The starting design is a 122-residue nanobody set against a largely helical surface of a response regulator transcription factor from Mannheimia haemolytica. All structures and binding effects described here come from computation, not experiment.

Target sequence: MDFLQKPASFEQLKQAIAQAEKVSEKAVKIREISQNYAKLTEKERNLVPLIMQGFTNKQIADKLAISVRTVEVHRANVMEKMQAESLAGLVQMIGELQY

Starting nanobody: EVQLQASGGGFVQPGGSLRLSCAASGSLFTLLAVGWFRQAPGKEREFVSAIRIYGPSTSYYADSVKGRFTISRDNSKNTVYLQMNSLRAEDTATYYCAPVIAIRSGEYYDYWGQGTQVTVSS

Numbering is sequential along each chain, not by an antibody scheme. The nanobody's CDR1 lies over target Y37, N46, P49, L50 and I94, while CDR2 reaches P49, M52, Q53 and Q98. CDR3 covers target S34, Y37, R45 and the tail from L97 to Y99. From the framework, E1 forms a salt bridge with target R45, and Y60 hydrogen-bonds to the backbone of target Q98. Each mutant alters the current lead, initially this design.

A102K replaces a CDR3 alanine that rests against target L97. Predicted affinity falls sharply, and the complex has no reliable pose. A long, charged lysine may be hard to accommodate beside that leucine.

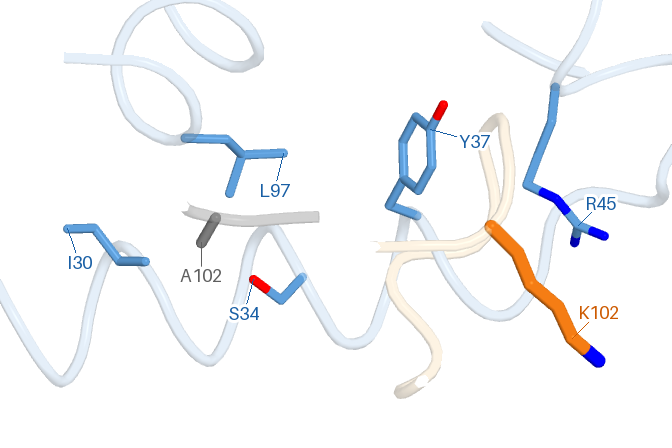
A102K near target I30, S34 and L97, with the old side chain gray, the new one orange and target residues blue. Dashes in these pictures mark polar contacts in a single prediction; the text counts only contacts that most of the models share.

L32V shortens the CDR1 leucine nestled among target Y37, P49 and I94. The mutant is far inferior by the score and cannot be placed with confidence. Valine is also hydrophobic, but probably lacks the reach to fill this patch.

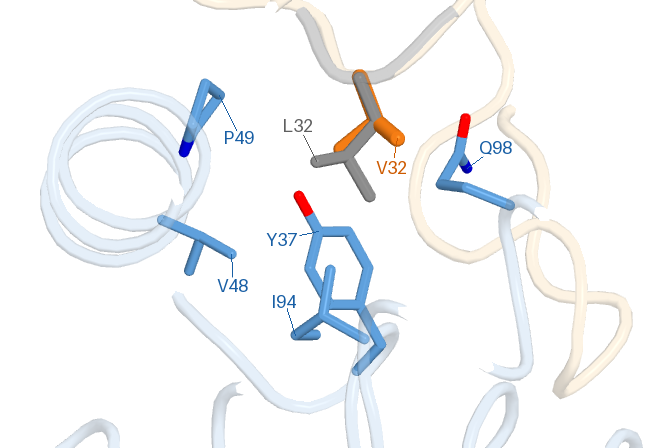
L32V beside target Y37, P49 and I94.

Y54W enlarges the CDR2 tyrosine lying across target P49, M52, Q53 and Q98. Predicted affinity is much lower, with no dependable pose. The larger ring may not fit as the loop sits in this design.

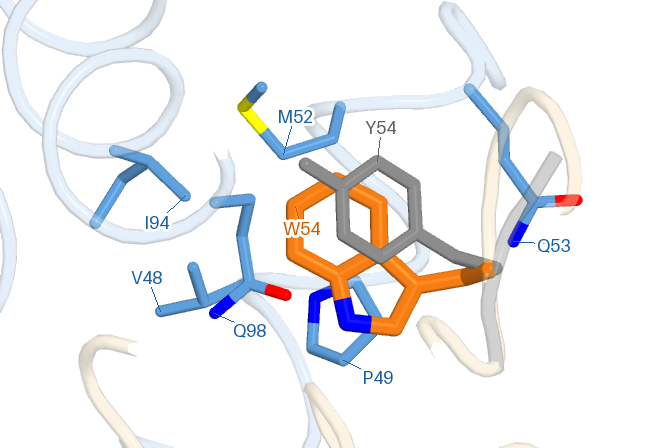
Y54W with target P49, M52, Q53 and Q98.

I101G strips the side chain from a CDR3 residue that leans on target S34 and Y37 and hydrogen-bonds through its backbone to Q98. This is predicted to impair binding severely, leaving the placement uncertain. Glycine likely both removes packing and loosens the loop.

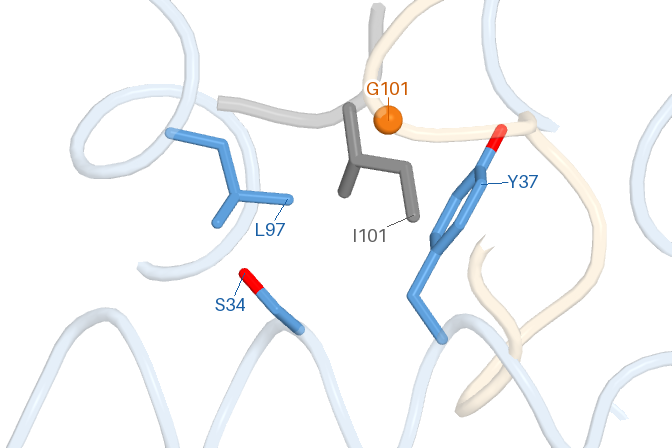
I101G near target S34, Y37 and L97.

R104I/Y109R changes two CDR3 residues. R104 lies against target Y99 and hydrogen-bonds to its backbone, while Y109 contacts target Y37 and R45, hydrogen-bonding to the latter. Predicted affinity falls steeply, and no convincing pose emerges. An arginine at 109 could repel target R45, but either swap might be responsible.

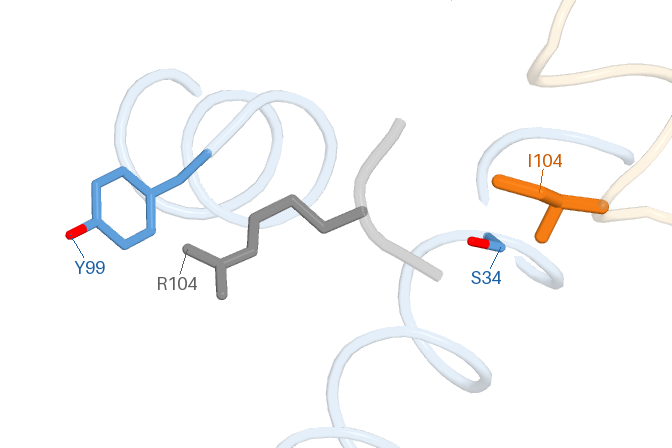
R104I with target S34 and Y99.

I101W puts a bulky aromatic in place of the isoleucine against target S34 and Y37. By the score it is greatly inferior, with no trustworthy pose. Together with the glycine result, this suggests a space suited to a medium-sized side chain.

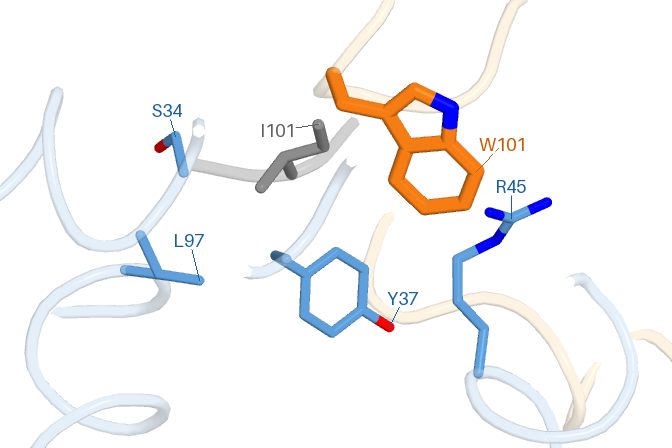
I101W among target S34, Y37, R45 and L97.

R52K/Y54N alters CDR2, where R52 only grazes target Q98 and Y54 covers P49, M52, Q53 and Q98. Predicted affinity is lower, and the pose is unresolved. Losing the aromatic surface is a plausible cause, though the lysine's effect cannot be separated out.

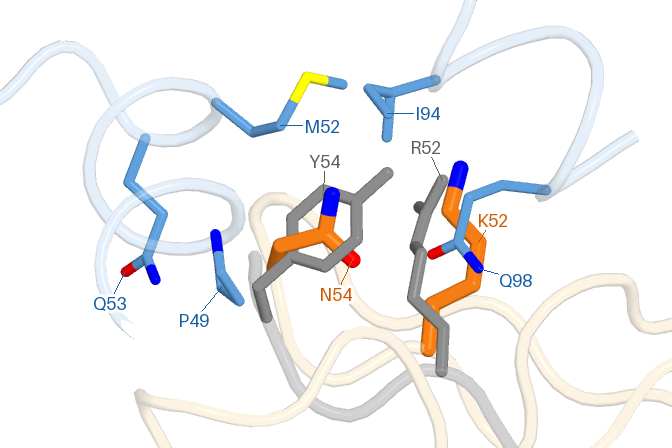
R52K/Y54N near target P49, M52, Q53 and Q98.

L32P puts proline where leucine meets target Y37, P49 and I94. The swap is predicted to impair binding heavily, and no firm pose is found. Like valine, proline reaches less far than leucine, and it may also distort CDR1.

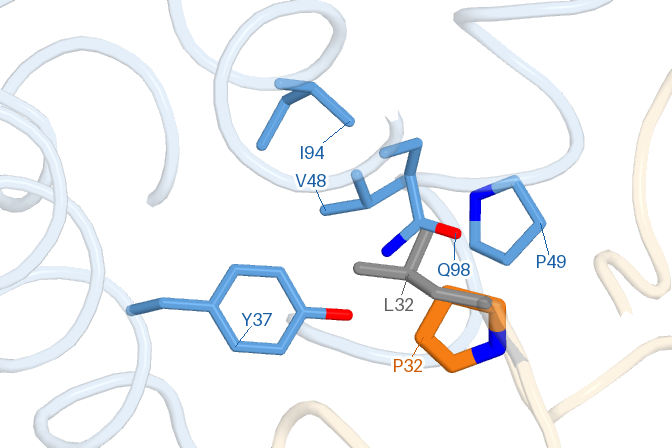
L32P beside target Y37, P49 and I94.

A50P changes a CDR2 residue with no stable target contact. Predicted affinity rises, and this mutant becomes the current lead. The proline makes no lasting contact either, but the nanobody shifts. R52 gains a hydrogen bond to the backbone of target Q98 as Y60 loses its own, while Y54 comes off target Q98 and A102 eases away from target L97. The benefit appears indirect, perhaps through a reshaped base of CDR2.

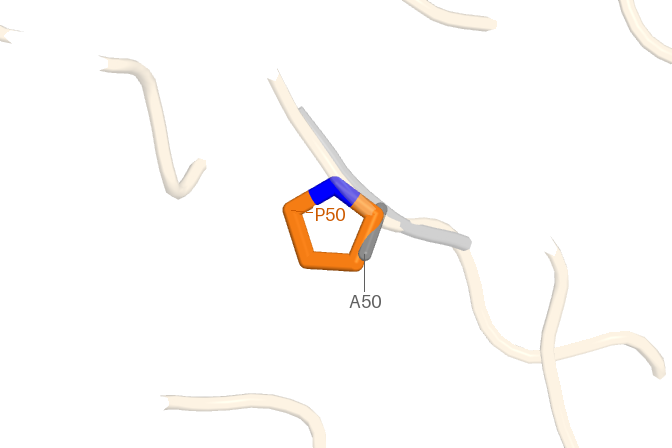
A50P, with no target residue close enough to draw.

T30L/A102K replaces a CDR1 threonine resting on target N46 and the alanine that now just brushes target I30, S34 and L97. The pair is inferior by the score. L30 only skims target N46, P49 and L64, while K102 lies along target L97 to Y99 and forms backbone hydrogen bonds there. R52 moves its bond from target Q98 to Y99, and I103 loses its backbone pairing with target L97 and its contact with Q98. The new contacts apparently do not repay those displaced, though neither swap can be singled out.

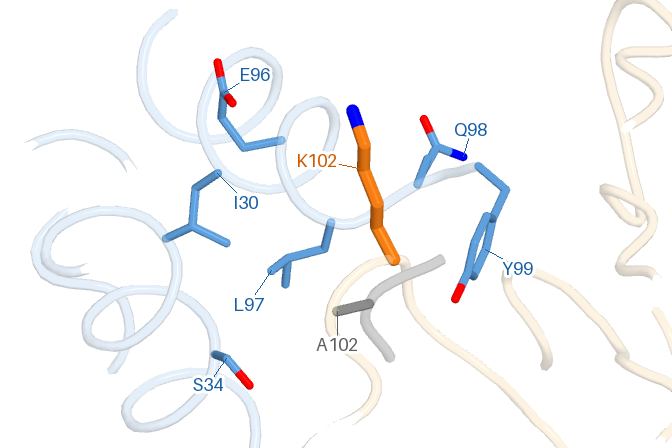
A102K alongside target L97, Q98 and Y99.

Y54N/Y109E removes two tyrosines, the first now resting on target Q53 and the second on target Y37 and R45. Predicted affinity is far lower, without a credible pose. Glutamate could in principle pair with target R45, but the loss of one or both rings probably matters more.

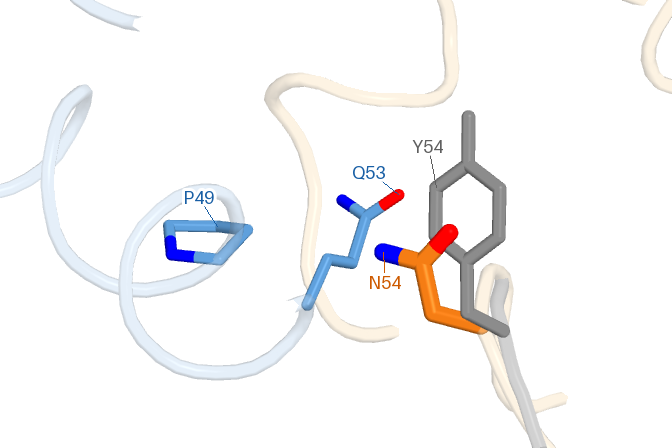
Y54N near target P49 and Q53.

G55S/Y108I changes one residue in CDR2 and one in CDR3, neither in regular contact with the target. The pair is predicted to improve binding and is carried forward with A50P. S55 lightly touches target Y99, I108 stays clear, and Y54 regains its contact with target Q98. Subtle changes in loop shape may be responsible, and the credit could belong to either swap or both.

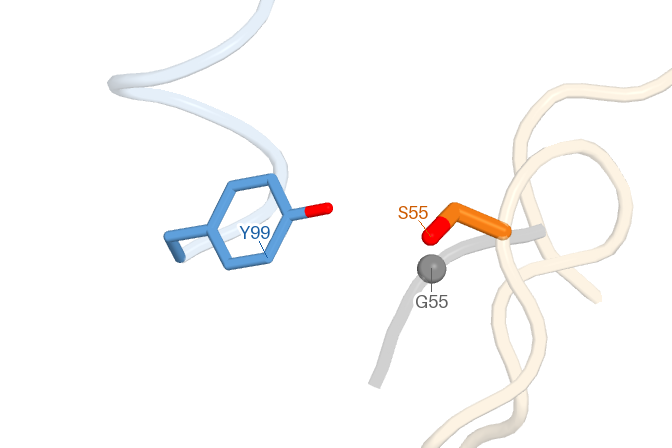
G55S beside target Y99.

F29P/I103W replaces a CDR1 phenylalanine that grazes target P49 and L50, and a CDR3 isoleucine that pairs backbones with target L97 and rests on Q98. Predicted affinity falls a long way, and the placement becomes unreliable. Proline might bend CDR1, or tryptophan might disrupt the backbone pairing.

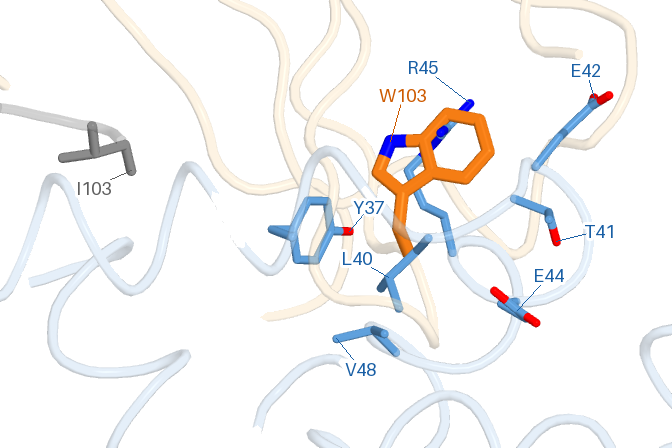
I103W with target Y37, E42, R45 and V48.

S105P alters a CDR3 serine that makes no consistent target contact. The mutant is much inferior by the score, with no settled pose. Contacts do not explain this, but proline may force a backbone shape that misplaces neighboring I103 and R104.

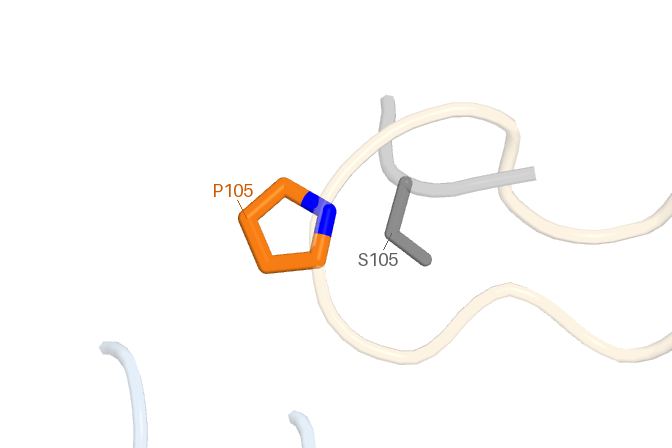
S105P, with no target residue near enough to show.

A33R/Y54T changes a CDR1 alanine in faint contact with target Q98, along with the tyrosine spanning target P49, M52, Q53 and Q98. Predicted affinity is drastically lower, and no pose is well supported. Arginine may crowd the interface, while threonine would cover little of the tyrosine's patch.

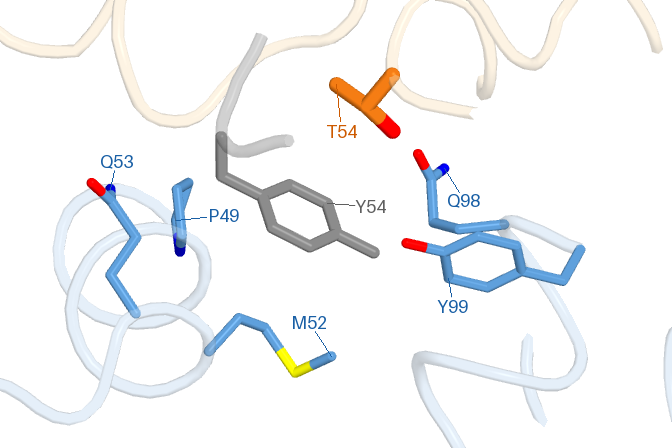
Y54T with target P49, M52, Q53 and Q98.

A102K is now made alone in the current lead, where the alanine sits loosely near target I30, S34 and L97. It is predicted to impair binding greatly. K102 hydrogen-bonds to the backbone of target L97 and presses on Q98, and binder F29, Y54 and I103 also gain contacts. However, R52 loses its hold on target Q98 and Y99. Lysine seems to compete for a tail that the existing residues engage better.

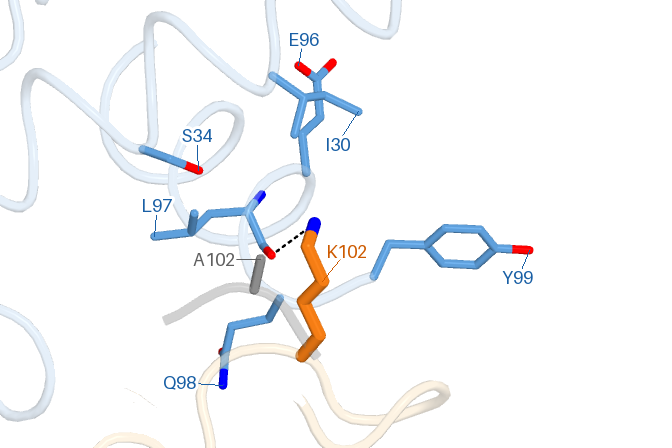
A102K next to target L97, Q98 and Y99.

Y54W is made in the current lead, whose tyrosine covers target P49, M52, Q53 and Q98. Predicted affinity is higher, and the swap is kept. Tryptophan retains those contacts, extends to target Y99 and hydrogen-bonds to Q98, although I101 loses contact with target L97. The same swap fared badly in the starting design, so A50P, G55S/Y108I or their combination presumably lets the larger ring fit.

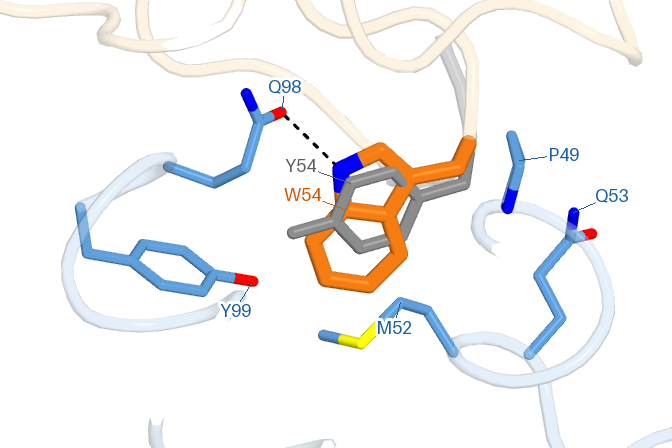
Y54W against target P49, M52, Q53, Q98 and Y99.

R52N shortens the arginine that lies against target Q98 and Y99 and hydrogen-bonds to the Q98 backbone. Predicted affinity falls markedly. Asparagine keeps the Q98 contacts but misses Y99, the pose shifts, and both W54 and I101 lose their hydrogen bonds to target Q98. Arginine's length probably lets it hold the tail at a spacing that suits the other residues.

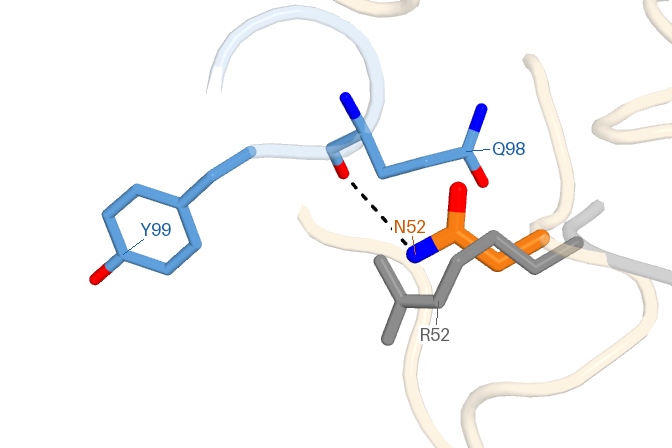
R52N beside target Q98 and Y99.

The best design overall is A50P/Y54W/G55S/Y108I. It is far superior to the start by the score, and its interface is predicted with confidence.

Final nanobody: EVQLQASGGGFVQPGGSLRLSCAASGSLFTLLAVGWFRQAPGKEREFVSPIRIWSPSTSYYADSVKGRFTISRDNSKNTVYLQMNSLRAEDTATYYCAPVIAIRSGEIYDYWGQGTQVTVSS

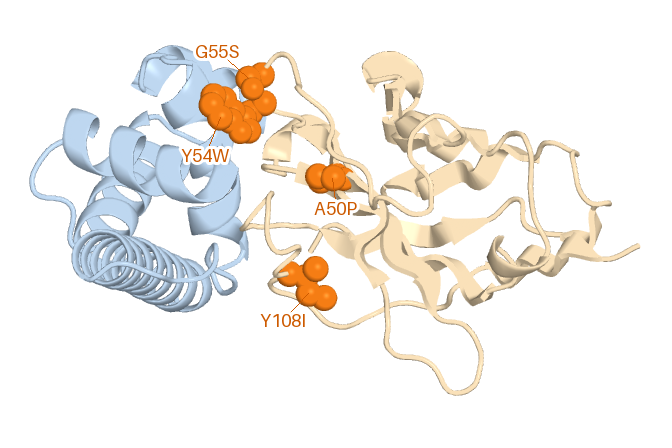
The final complex, with the target pale blue, the binder pale orange and side chains that differ from the start shown as orange spheres.

Against this target, the predictions favor close hydrophobic packing on the helices and a network of hydrogen bonds to the L97 to Y99 tail. Binder position 32 suits a leucine, long enough to reach target Y37, V48, P49 and I94, and position 101 suits a medium-sized hydrophobe against S34 and Y37. Position 54 favors an aromatic over target P49, M52, Q53 and Q98, with tryptophan preferred only in the remodelled design. Position 52 favors the long reach of arginine to target Q98 and Y99.

Binder I103 and R104 also hold the tail, and Y109 covers target Y37 and R45. These appear worth keeping, though they were changed only in paired swaps. The predictions disfavor shorter residues at 32 and 52, glycine or tryptophan at 101, lysine at 102 and proline at 105, as well as every pair that put a small polar residue at 54. They also reward some changes away from the main contacts, such as proline at 50, after which a previously rejected swap can deserve another try.